Researcher: What is the target, and what does the binder start from? The target sequence is: METQYTVTHISVKLESGFAEFTRELEAALGRLDVPALTKAGHDAEATTLAIKAMQGEDGMTLFNIEDLGHLLSLNGPSRTAKRYFVGNYLRASQIISTDIRLGLYAPLRVLVYEAEDQTAYAEYDLPSSQFSMFGDELITKSGFGLDTKLKNIITLADEWAKLKN
The starting nanobody, numbered sequentially along the chain, is: QVQLQESGGGLVQAGGSLRLSCAASGNISNIKLSGWYRQAPGKEREFVAGIRSSGRTKYADSVKGRFTISRDNAKNTVYLQMNSLKPEDTAVYYCAVMDLYISPNEPPTHYWGQGTQVTVSS

Modelled complex:
């Protein structure tokens, strides 16, 4: 079965540079602690405590970073680009329990790159626009919440990175 | 709307200390970044210190080690402890906050206090 839906794409022209912005974004995000999750096992309370302990600003956790600039060097000069996988682990568990197909869209993806003129951009698809495809009120509401959280952490990192020492 | 009120300025001898306060009121639920700026006569306003809701801080190089920014969330107040003051610290000090209230397509809004004078005599 084939389903089409409309996605809202967000492109943020950053006022700070790529290096400064990515440093501040990474500093604001929590870090996924796989050993702690493994130690908690199947104990729901222990798992919840471990997840809460690893959360960053606004509850956002960094799951992975991929250096796309290095990948691009296979076909030309290296470029400055990073792809971030970010999200809220507790919220993700709730929406995936409601509809397992949400595992495709959680964690969220954010691309940060430097254009040819050295201007940095942060780009992502608006979570609510992706999540609303599944026709579930809880999932759609979670999407709107993540819209705000994603805007906030990107905006804060950019504003903080702009402050000159 | 956010209103900011600075206090704690005044005249002090070089080497002395002052503590500035900035009390925030109004619609303050989305304030995530607060800071202090200063402007000396004939100069541009410059960043002094900033603090995020997470507690992370940043300082201008000219004040590192001498000034400390802190926050009391219960009172919605931001402080600047200024130690080892120098005549070049003489300026009007402004409190500023960044409000992230509003939709994903709106830029953040900055609010400023009216300023408090700090004068450091030699």

Modeller: The target is a DUF302 domain-containing protein from Bacteroidota, possibly one domain of a longer chain. Structures and binding outcomes here all come from a structure prediction model; none has been measured.

Researcher: What does the site look like?

Modeller: Mostly one helical stretch of the target, from Phe144 to Ala161, with Leu156 and Trp160 as its greasy centre. Acids surround them: Glu24, Glu57 and Glu159. Lys151 and Asn152 lie further along, and a loop, Leu163 to Asn165, forms another edge. In the starting model, the binder's Leu33 (CDR1) lies against Trp160, Met98 (CDR3) against Leu156 and Glu159, and Arg52 (CDR2) pairs with Glu57.

Researcher: The first step combines R52L in CDR2 with Y101A in CDR3. Does this give the target a stronger partner than the starting design?

Modeller: Yes, a stronger partner is predicted, so both edits are kept. Arg52 made a salt bridge with Glu57 and lay against Leu156 and Trp160. Leu52 keeps those two neighbours, while the binder's Lys32 takes over the pairing with Glu57. Tyr101 had no lasting contact; Ala101 hydrogen-bonds to Asn152 through its backbone. A plausible reading is that a nonpolar side chain suits Leu156 and Trp160 once another residue pairs with the acid, but the two edits aren't separated.

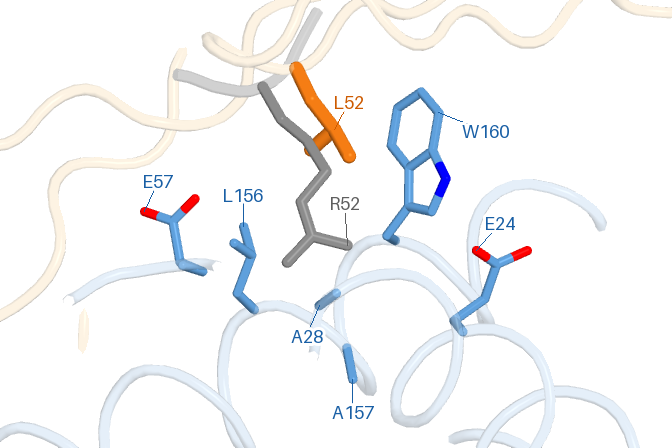
R52L, with the old side chain in gray, the new one in orange and target residues including Glu57, Leu156 and Trp160 in blue. These views use one predicted model apiece and draw its polar contacts as dashes; some don't hold up in repeat predictions, and the text doesn't count them.

Researcher: Next come R56T in CDR2 and L100G and H110S in CDR3. Does this variant gain or lose affinity compared with the best design so far?

Modeller: Neither; affinity is predicted to be about the same, and the best design stays as it was. That is surprising on the contacts. Arg56 loses its salt bridge with Glu24, Leu100 its packing against Asn152 and Thr155, and His110 its hydrogen bond to Glu159. Pro108 gains contact with Lys151 and Asn152, which may compensate, though the model doesn't show that it does.

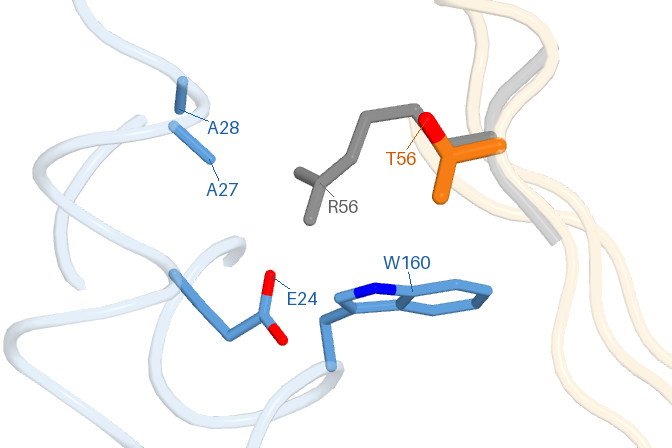
R56T beside the target's Glu24, Ala27 and Trp160.

Researcher: What happens to binding with K32R in CDR1 and M98L in CDR3?

Modeller: It likely goes up, and both edits join the best design so far. Arg32 keeps the salt bridge with Glu57 and the contact with Leu156, and Leu98 still touches Leu156 and Glu159. The chemistry is conserved, so these contacts alone don't explain the gain. Elsewhere, Pro104 now reaches Phe144 and His110 lies against Glu159.

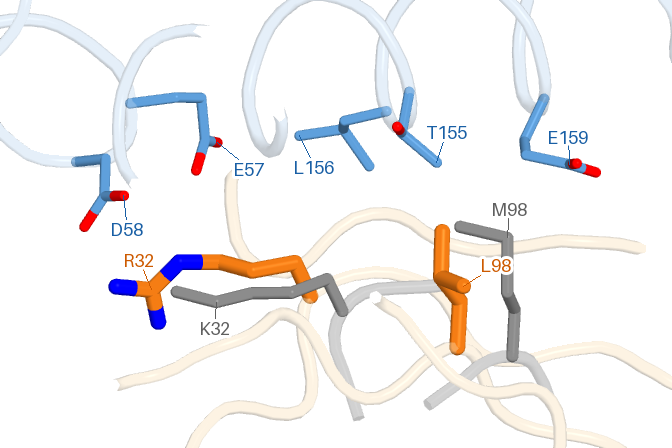
K32R and M98L, near the target's Glu57, Leu156 and Glu159.

Researcher: Does binding get worse or better with R32H, S53F and P108L together?

Modeller: Worse, most likely, so none is kept. His32 loses both the salt bridge with Glu57 and the contact with Leu156. Phe53 finds no lasting partner, and Leu108 holds Thr155 but drops Lys151. One likely factor is charge: histidine is mostly neutral at ordinary pH, so it is a poor stand-in for arginine opposite an acid.

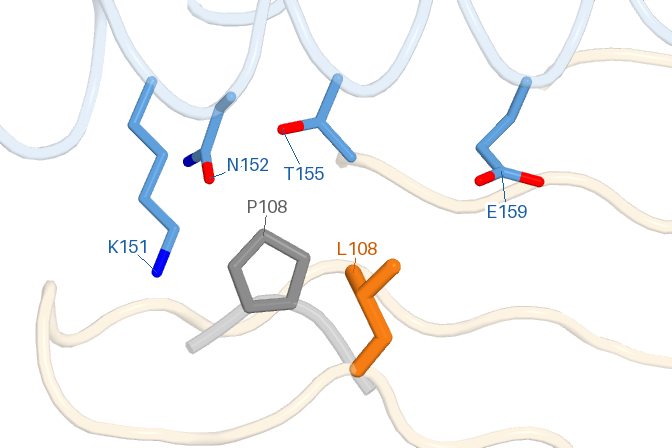
P108L, near the target's Lys151, Asn152 and Thr155.

Researcher: Does pairing L52F with L98A compromise recognition of the target?

Modeller: Yes, recognition is predicted to be badly compromised, and the best design is unchanged. Phe52 actually touches more, reaching Glu57, Leu156 and Trp160. Ala98, however, loses both Leu156 and Glu159, and Arg32 lets go of Glu57. Alanine is probably too small to fill leucine's place, though the step can't clear Phe52 of blame.

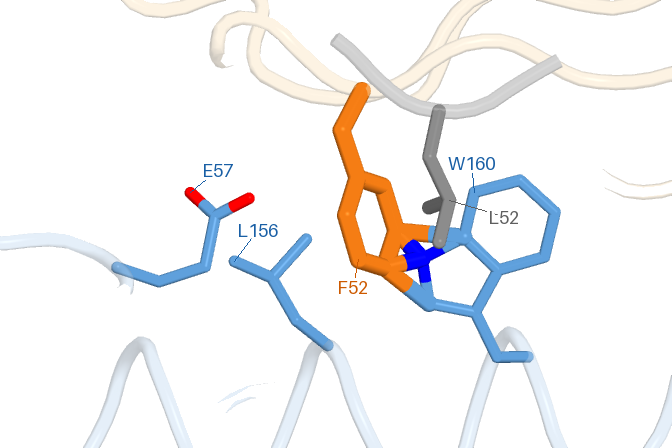
L52F against the target's Glu57, Leu156 and Trp160.

Researcher: Is G50F in CDR2 with S103D in CDR3 a stronger partner than the best design so far?

Modeller: No, a weaker one is predicted, and neither edit is kept. Gly50 had only a slight contact with Trp160; Phe50 settles against Leu163. Asp103 comes only lightly near Lys151. Meanwhile Lys58 loses its hydrogen bond to the backbone of Leu163, and Leu98 loses Leu156. The bulky ring may be displacing better contacts nearby.

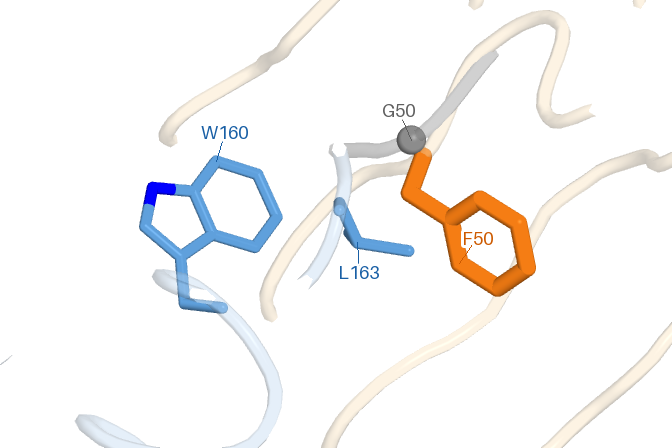
G50F beside the target's Trp160 and Leu163.

Researcher: Does the variant with R32K, L33F and L100K gain or lose affinity?

Modeller: It loses affinity, by a wide margin in the prediction, and the best design stands. Lys32 still pairs with Glu57 and touches Leu156. Phe33 trades Glu159 for Leu163 while holding Trp160. Lys100 gains a salt bridge with Asp58 but gives up Leu156. So many contacts survive that they don't account for so large a drop.

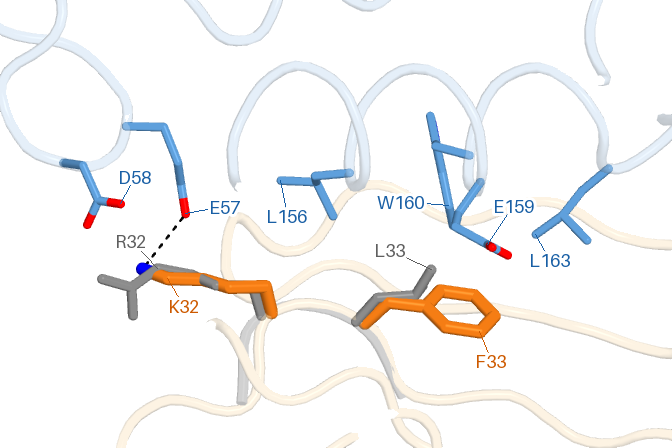
R32K and L33F, near the target's Glu57, Leu156, Trp160 and Leu163.

Researcher: What happens to binding when L33F is combined with L52F?

Modeller: It likely goes down, again by a lot, and neither edit is adopted. In the best design so far, Leu33 touches Glu159 and Trp160, and Leu52 touches Trp160. With two phenylalanines the model can't place the binder confidently, so there are no new contacts to interpret. Two larger aromatic rings may simply be too much bulk around Trp160.

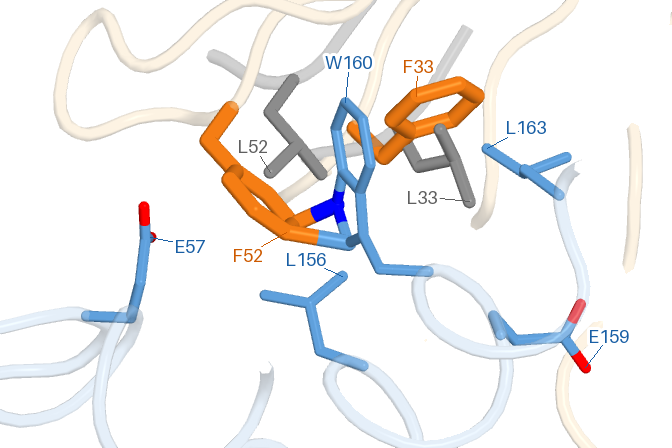
L33F and L52F, near the target's Leu156, Glu159 and Trp160.

Researcher: And with I51L in CDR2 plus L100F and A101L in CDR3, is binding worse or better?

Modeller: Worse, most likely, so the best design carries on unchanged. Leu51 keeps the same faint contact with Trp160, and Phe100 even adds Thr155 to Asn152 and Leu156. But Leu101 loses the backbone hydrogen bond to Asn152 that Ala101 made, and Leu98 and Pro104 lose Leu156 and Phe144. Extra bulk at 101 may disturb the loop.

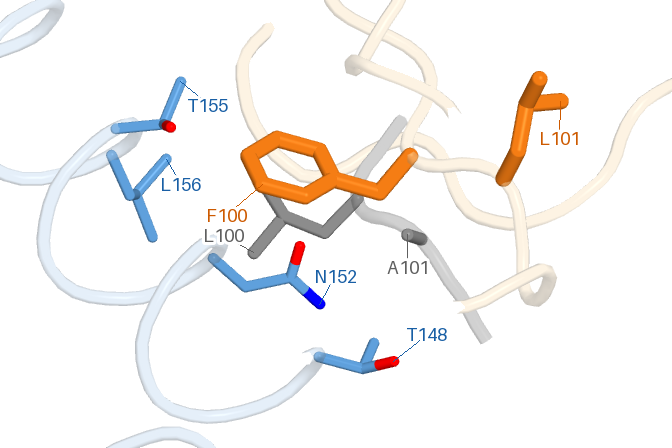
L100F and A101L, near the target's Asn152, Thr155 and Leu156.

Researcher: Do L100H, I102L and S103R, all in CDR3, compromise recognition?

Modeller: Yes, recognition is predicted to be compromised, and none of the three is kept. His100 holds Asn152 but loses Leu156. Leu102 and Arg103 only graze Thr148, as the old residues did. The contacts don't show which edit is responsible.

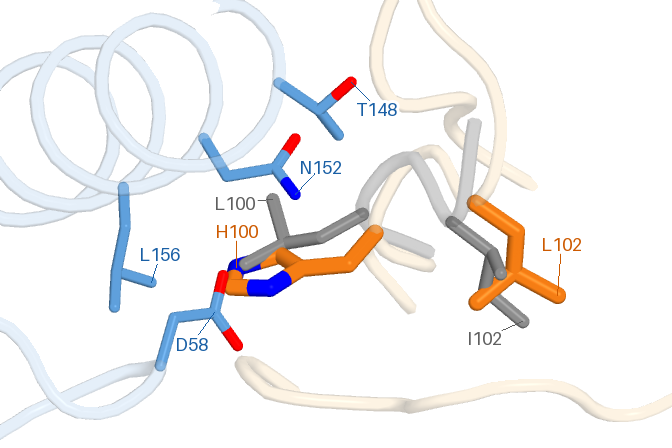
L100H and I102L, near the target's Thr148, Asn152 and Leu156.

Researcher: Is the variant with L100Q and I102S a stronger partner?

Modeller: No, an equivalent one is predicted, and the best design stays put. Gln100 also keeps Asn152 and loses Leu156, while Ser102 stays at the margin of Thr148. Pro108 adds a contact with Asn152. Losing the link from 100 to Leu156 therefore needn't be costly, and it can't by itself explain the result with His100.

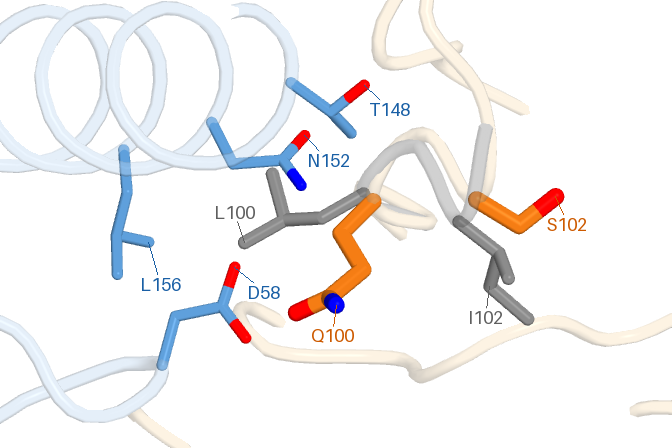
L100Q and I102S, near the target's Thr148, Asn152 and Leu156.

Researcher: Does pairing R32M with P104L gain or lose affinity?

Modeller: It loses affinity, according to the prediction, so Arg32 and Pro104 remain. Met32 still touches Glu57 and Leu156, but it has no charge to pair with the acid, which is a likely weakness. Leu104 swaps Phe144 for Leu126, Asp147 and Lys151. New hydrogen bonds from Ser53 and Ser54 to Glu57 don't rescue the variant.

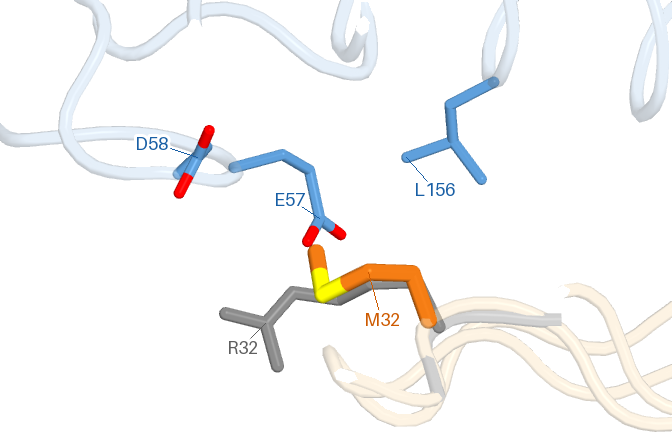
R32M facing the target's Glu57 and Leu156.

Researcher: What happens to binding with L98K and A101D?

Modeller: It likely goes down, and steeply; both edits are dropped. Lys98 forms a salt bridge with Glu159 but leaves Leu156 and sits close to Lys162, a like charge. Asp101 loses the backbone hydrogen bond to Asn152, and Arg32 releases Glu57. Putting a charge where leucine met Leu156 is a plausible part of the problem.

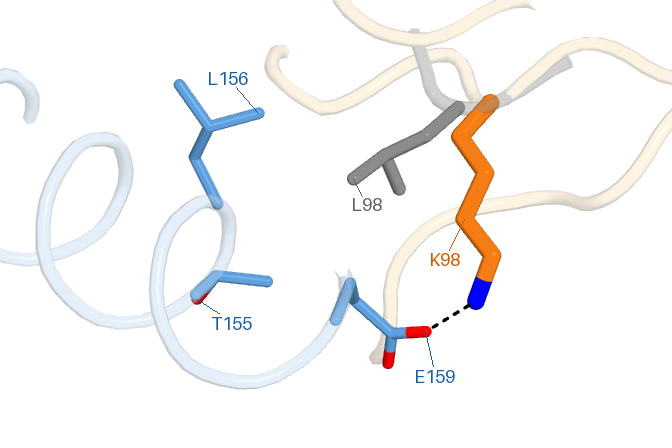
L98K near the target's Thr155, Leu156 and Glu159.

Researcher: Does binding get worse or better with I28T and L33I in CDR1 and I102R in CDR3?

Modeller: Better, most likely, and all three edits are carried forward. Ile33 keeps Glu159 and Trp160 and adds Leu156, a natural match between nonpolar side chains. Position 28 has no lasting contact before or after, and Arg102 only brushes Thr148, as Ile102 did. The contacts point towards 33, but no variant isolates it.

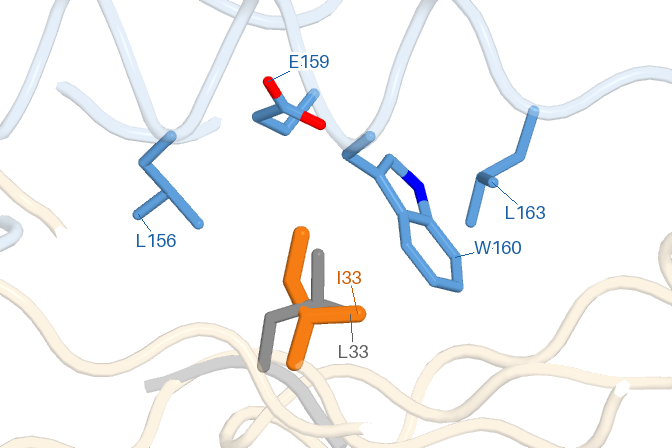
L33I against the target's Leu156, Glu159 and Trp160.

Researcher: Do I33L and K58N together compromise recognition?

Modeller: Yes, the prediction has recognition compromised, so Ile33 and Lys58 stay. Leu33 loses Leu156 and picks up Leu163. Lys58, in CDR2, hydrogen-bonded to the backbone of both Trp160 and Leu163; Asn58 keeps only the bond to Leu163. The shorter asparagine probably can't serve both, though the change at 33 may contribute.

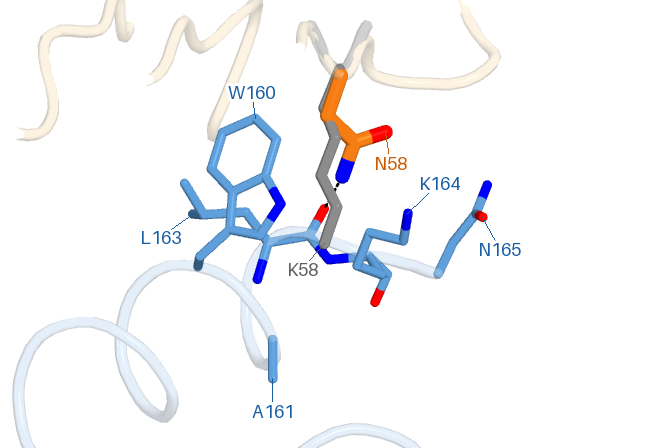
K58N near the target's Trp160, Leu163 and Lys164.

Researcher: Does A101Y with S103T make a stronger partner than the best design so far?

Modeller: No, a weaker one is predicted, and neither edit is kept. Tyr101 retains the backbone hydrogen bond to Asn152 and adds contact with Lys151. Thr103 stays at the edge of Thr148. Yet Arg32 loses its contact with Leu156, and Pro104 loses Phe144. As with Leu101, a larger side chain here may cost more elsewhere than it gains.

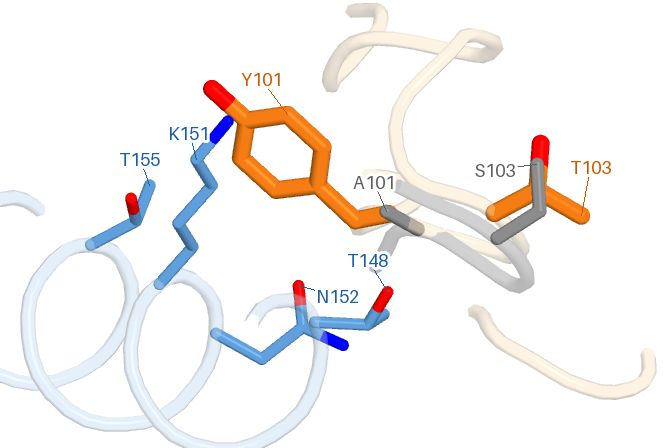
A101Y and S103T, near the target's Thr148, Lys151 and Asn152.

Researcher: Does the variant with I33D and Y59I gain or lose affinity?

Modeller: It loses affinity, and the predicted loss is large, so the best design is unchanged. Asp33 still touches Leu156 and hydrogen-bonds to Trp160, but it loses Glu159, and Arg32 no longer pairs with Glu57. Ile59 stays at the fringe of Asn165, as Tyr59 did. A negative charge is likely unwelcome in this greasy, acid-edged patch.

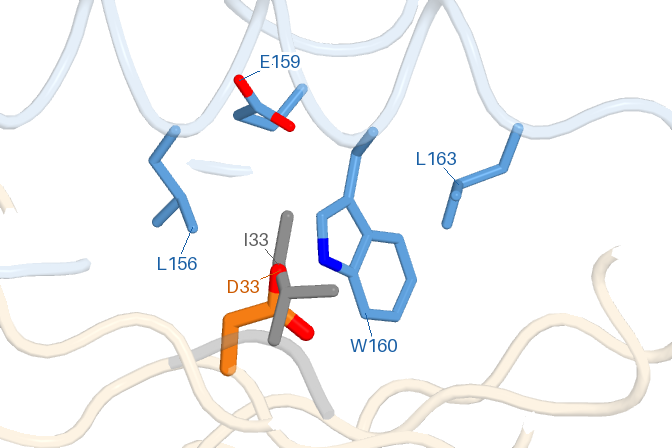
I33D near the target's Leu156, Glu159 and Trp160.

Researcher: What happens to binding with S54D in CDR2 and R102V in CDR3?

Modeller: It likely stays put, so neither edit is adopted. Residue 54 has no lasting contact with either side chain, and Val102 grazes Thr148 much as Arg102 did. Little changes at the interface, which fits the result.

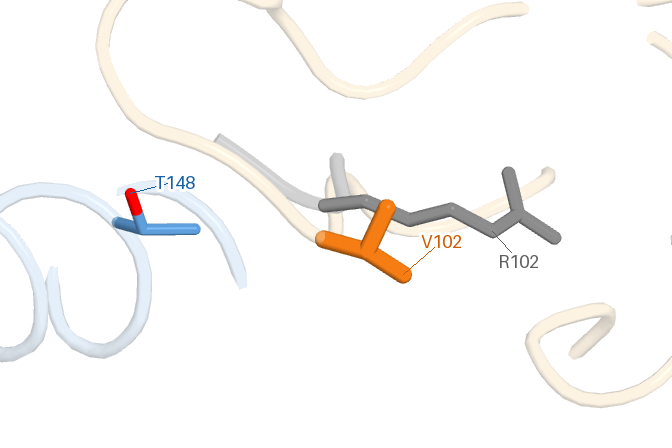
R102V beside the target's Thr148.

Researcher: Which design is the overall best?

Modeller: The one carrying I28T, K32R, L33I, R52L, M98L, Y101A and I102R, predicted to bind far better than the start. Its sequence is: QVQLQESGGGLVQAGGSLRLSCAASGNTSNIRISGWYRQAPGKEREFVAGILSSGRTKYADSVKGRFTISRDNAKNTVYLQMNSLKPEDTAVYYCAVLDLARSPNEPPTHYWGQGTQVTVSS

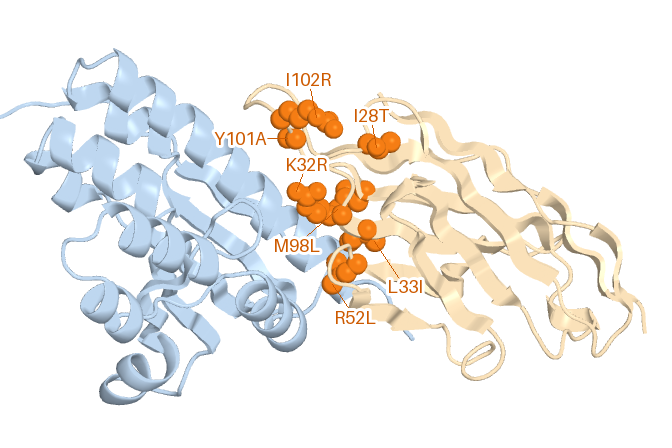
The whole complex, with the target in pale blue, the binder in pale orange and the side chains that differ from the start as orange spheres.

Researcher: So what does this target want from a binder?

Modeller: The predictions favor a nonpolar core around the target's Leu156 and Trp160, ringed by well-placed charge. Position 33 suits a branched or linear aliphatic, with isoleucine in the best design; phenylalanine and aspartate appear only in variants predicted to be far worse. Leucine serves well at 52 and 98. Phe52, Ala98 and Lys98 all come with large predicted losses, though always alongside other edits.

Position 32 wants a positive charge for Glu57: the variants with histidine or methionine there are predicted to be weaker. Lysine can make the same pairing, but arginine is in the best design. Lys58 is worth keeping for its hydrogen bonds to the backbone of Trp160 and Leu163. At 101, small alanine is favored over leucine, tyrosine or aspartate.

Some positions look forgiving. Glycine or glutamine at 100 costs nothing noticeable in its combination, and neither does losing the salt bridge from Arg56 to Glu24. Position 102 tolerates serine or valine. The things to avoid are extra bulk near Trp160, charge in place of the core leucines, and judging a variant by its number of contacts, since several that gain contacts are still predicted to bind less well. Most edits are tested in company, so these remain leanings, not rules.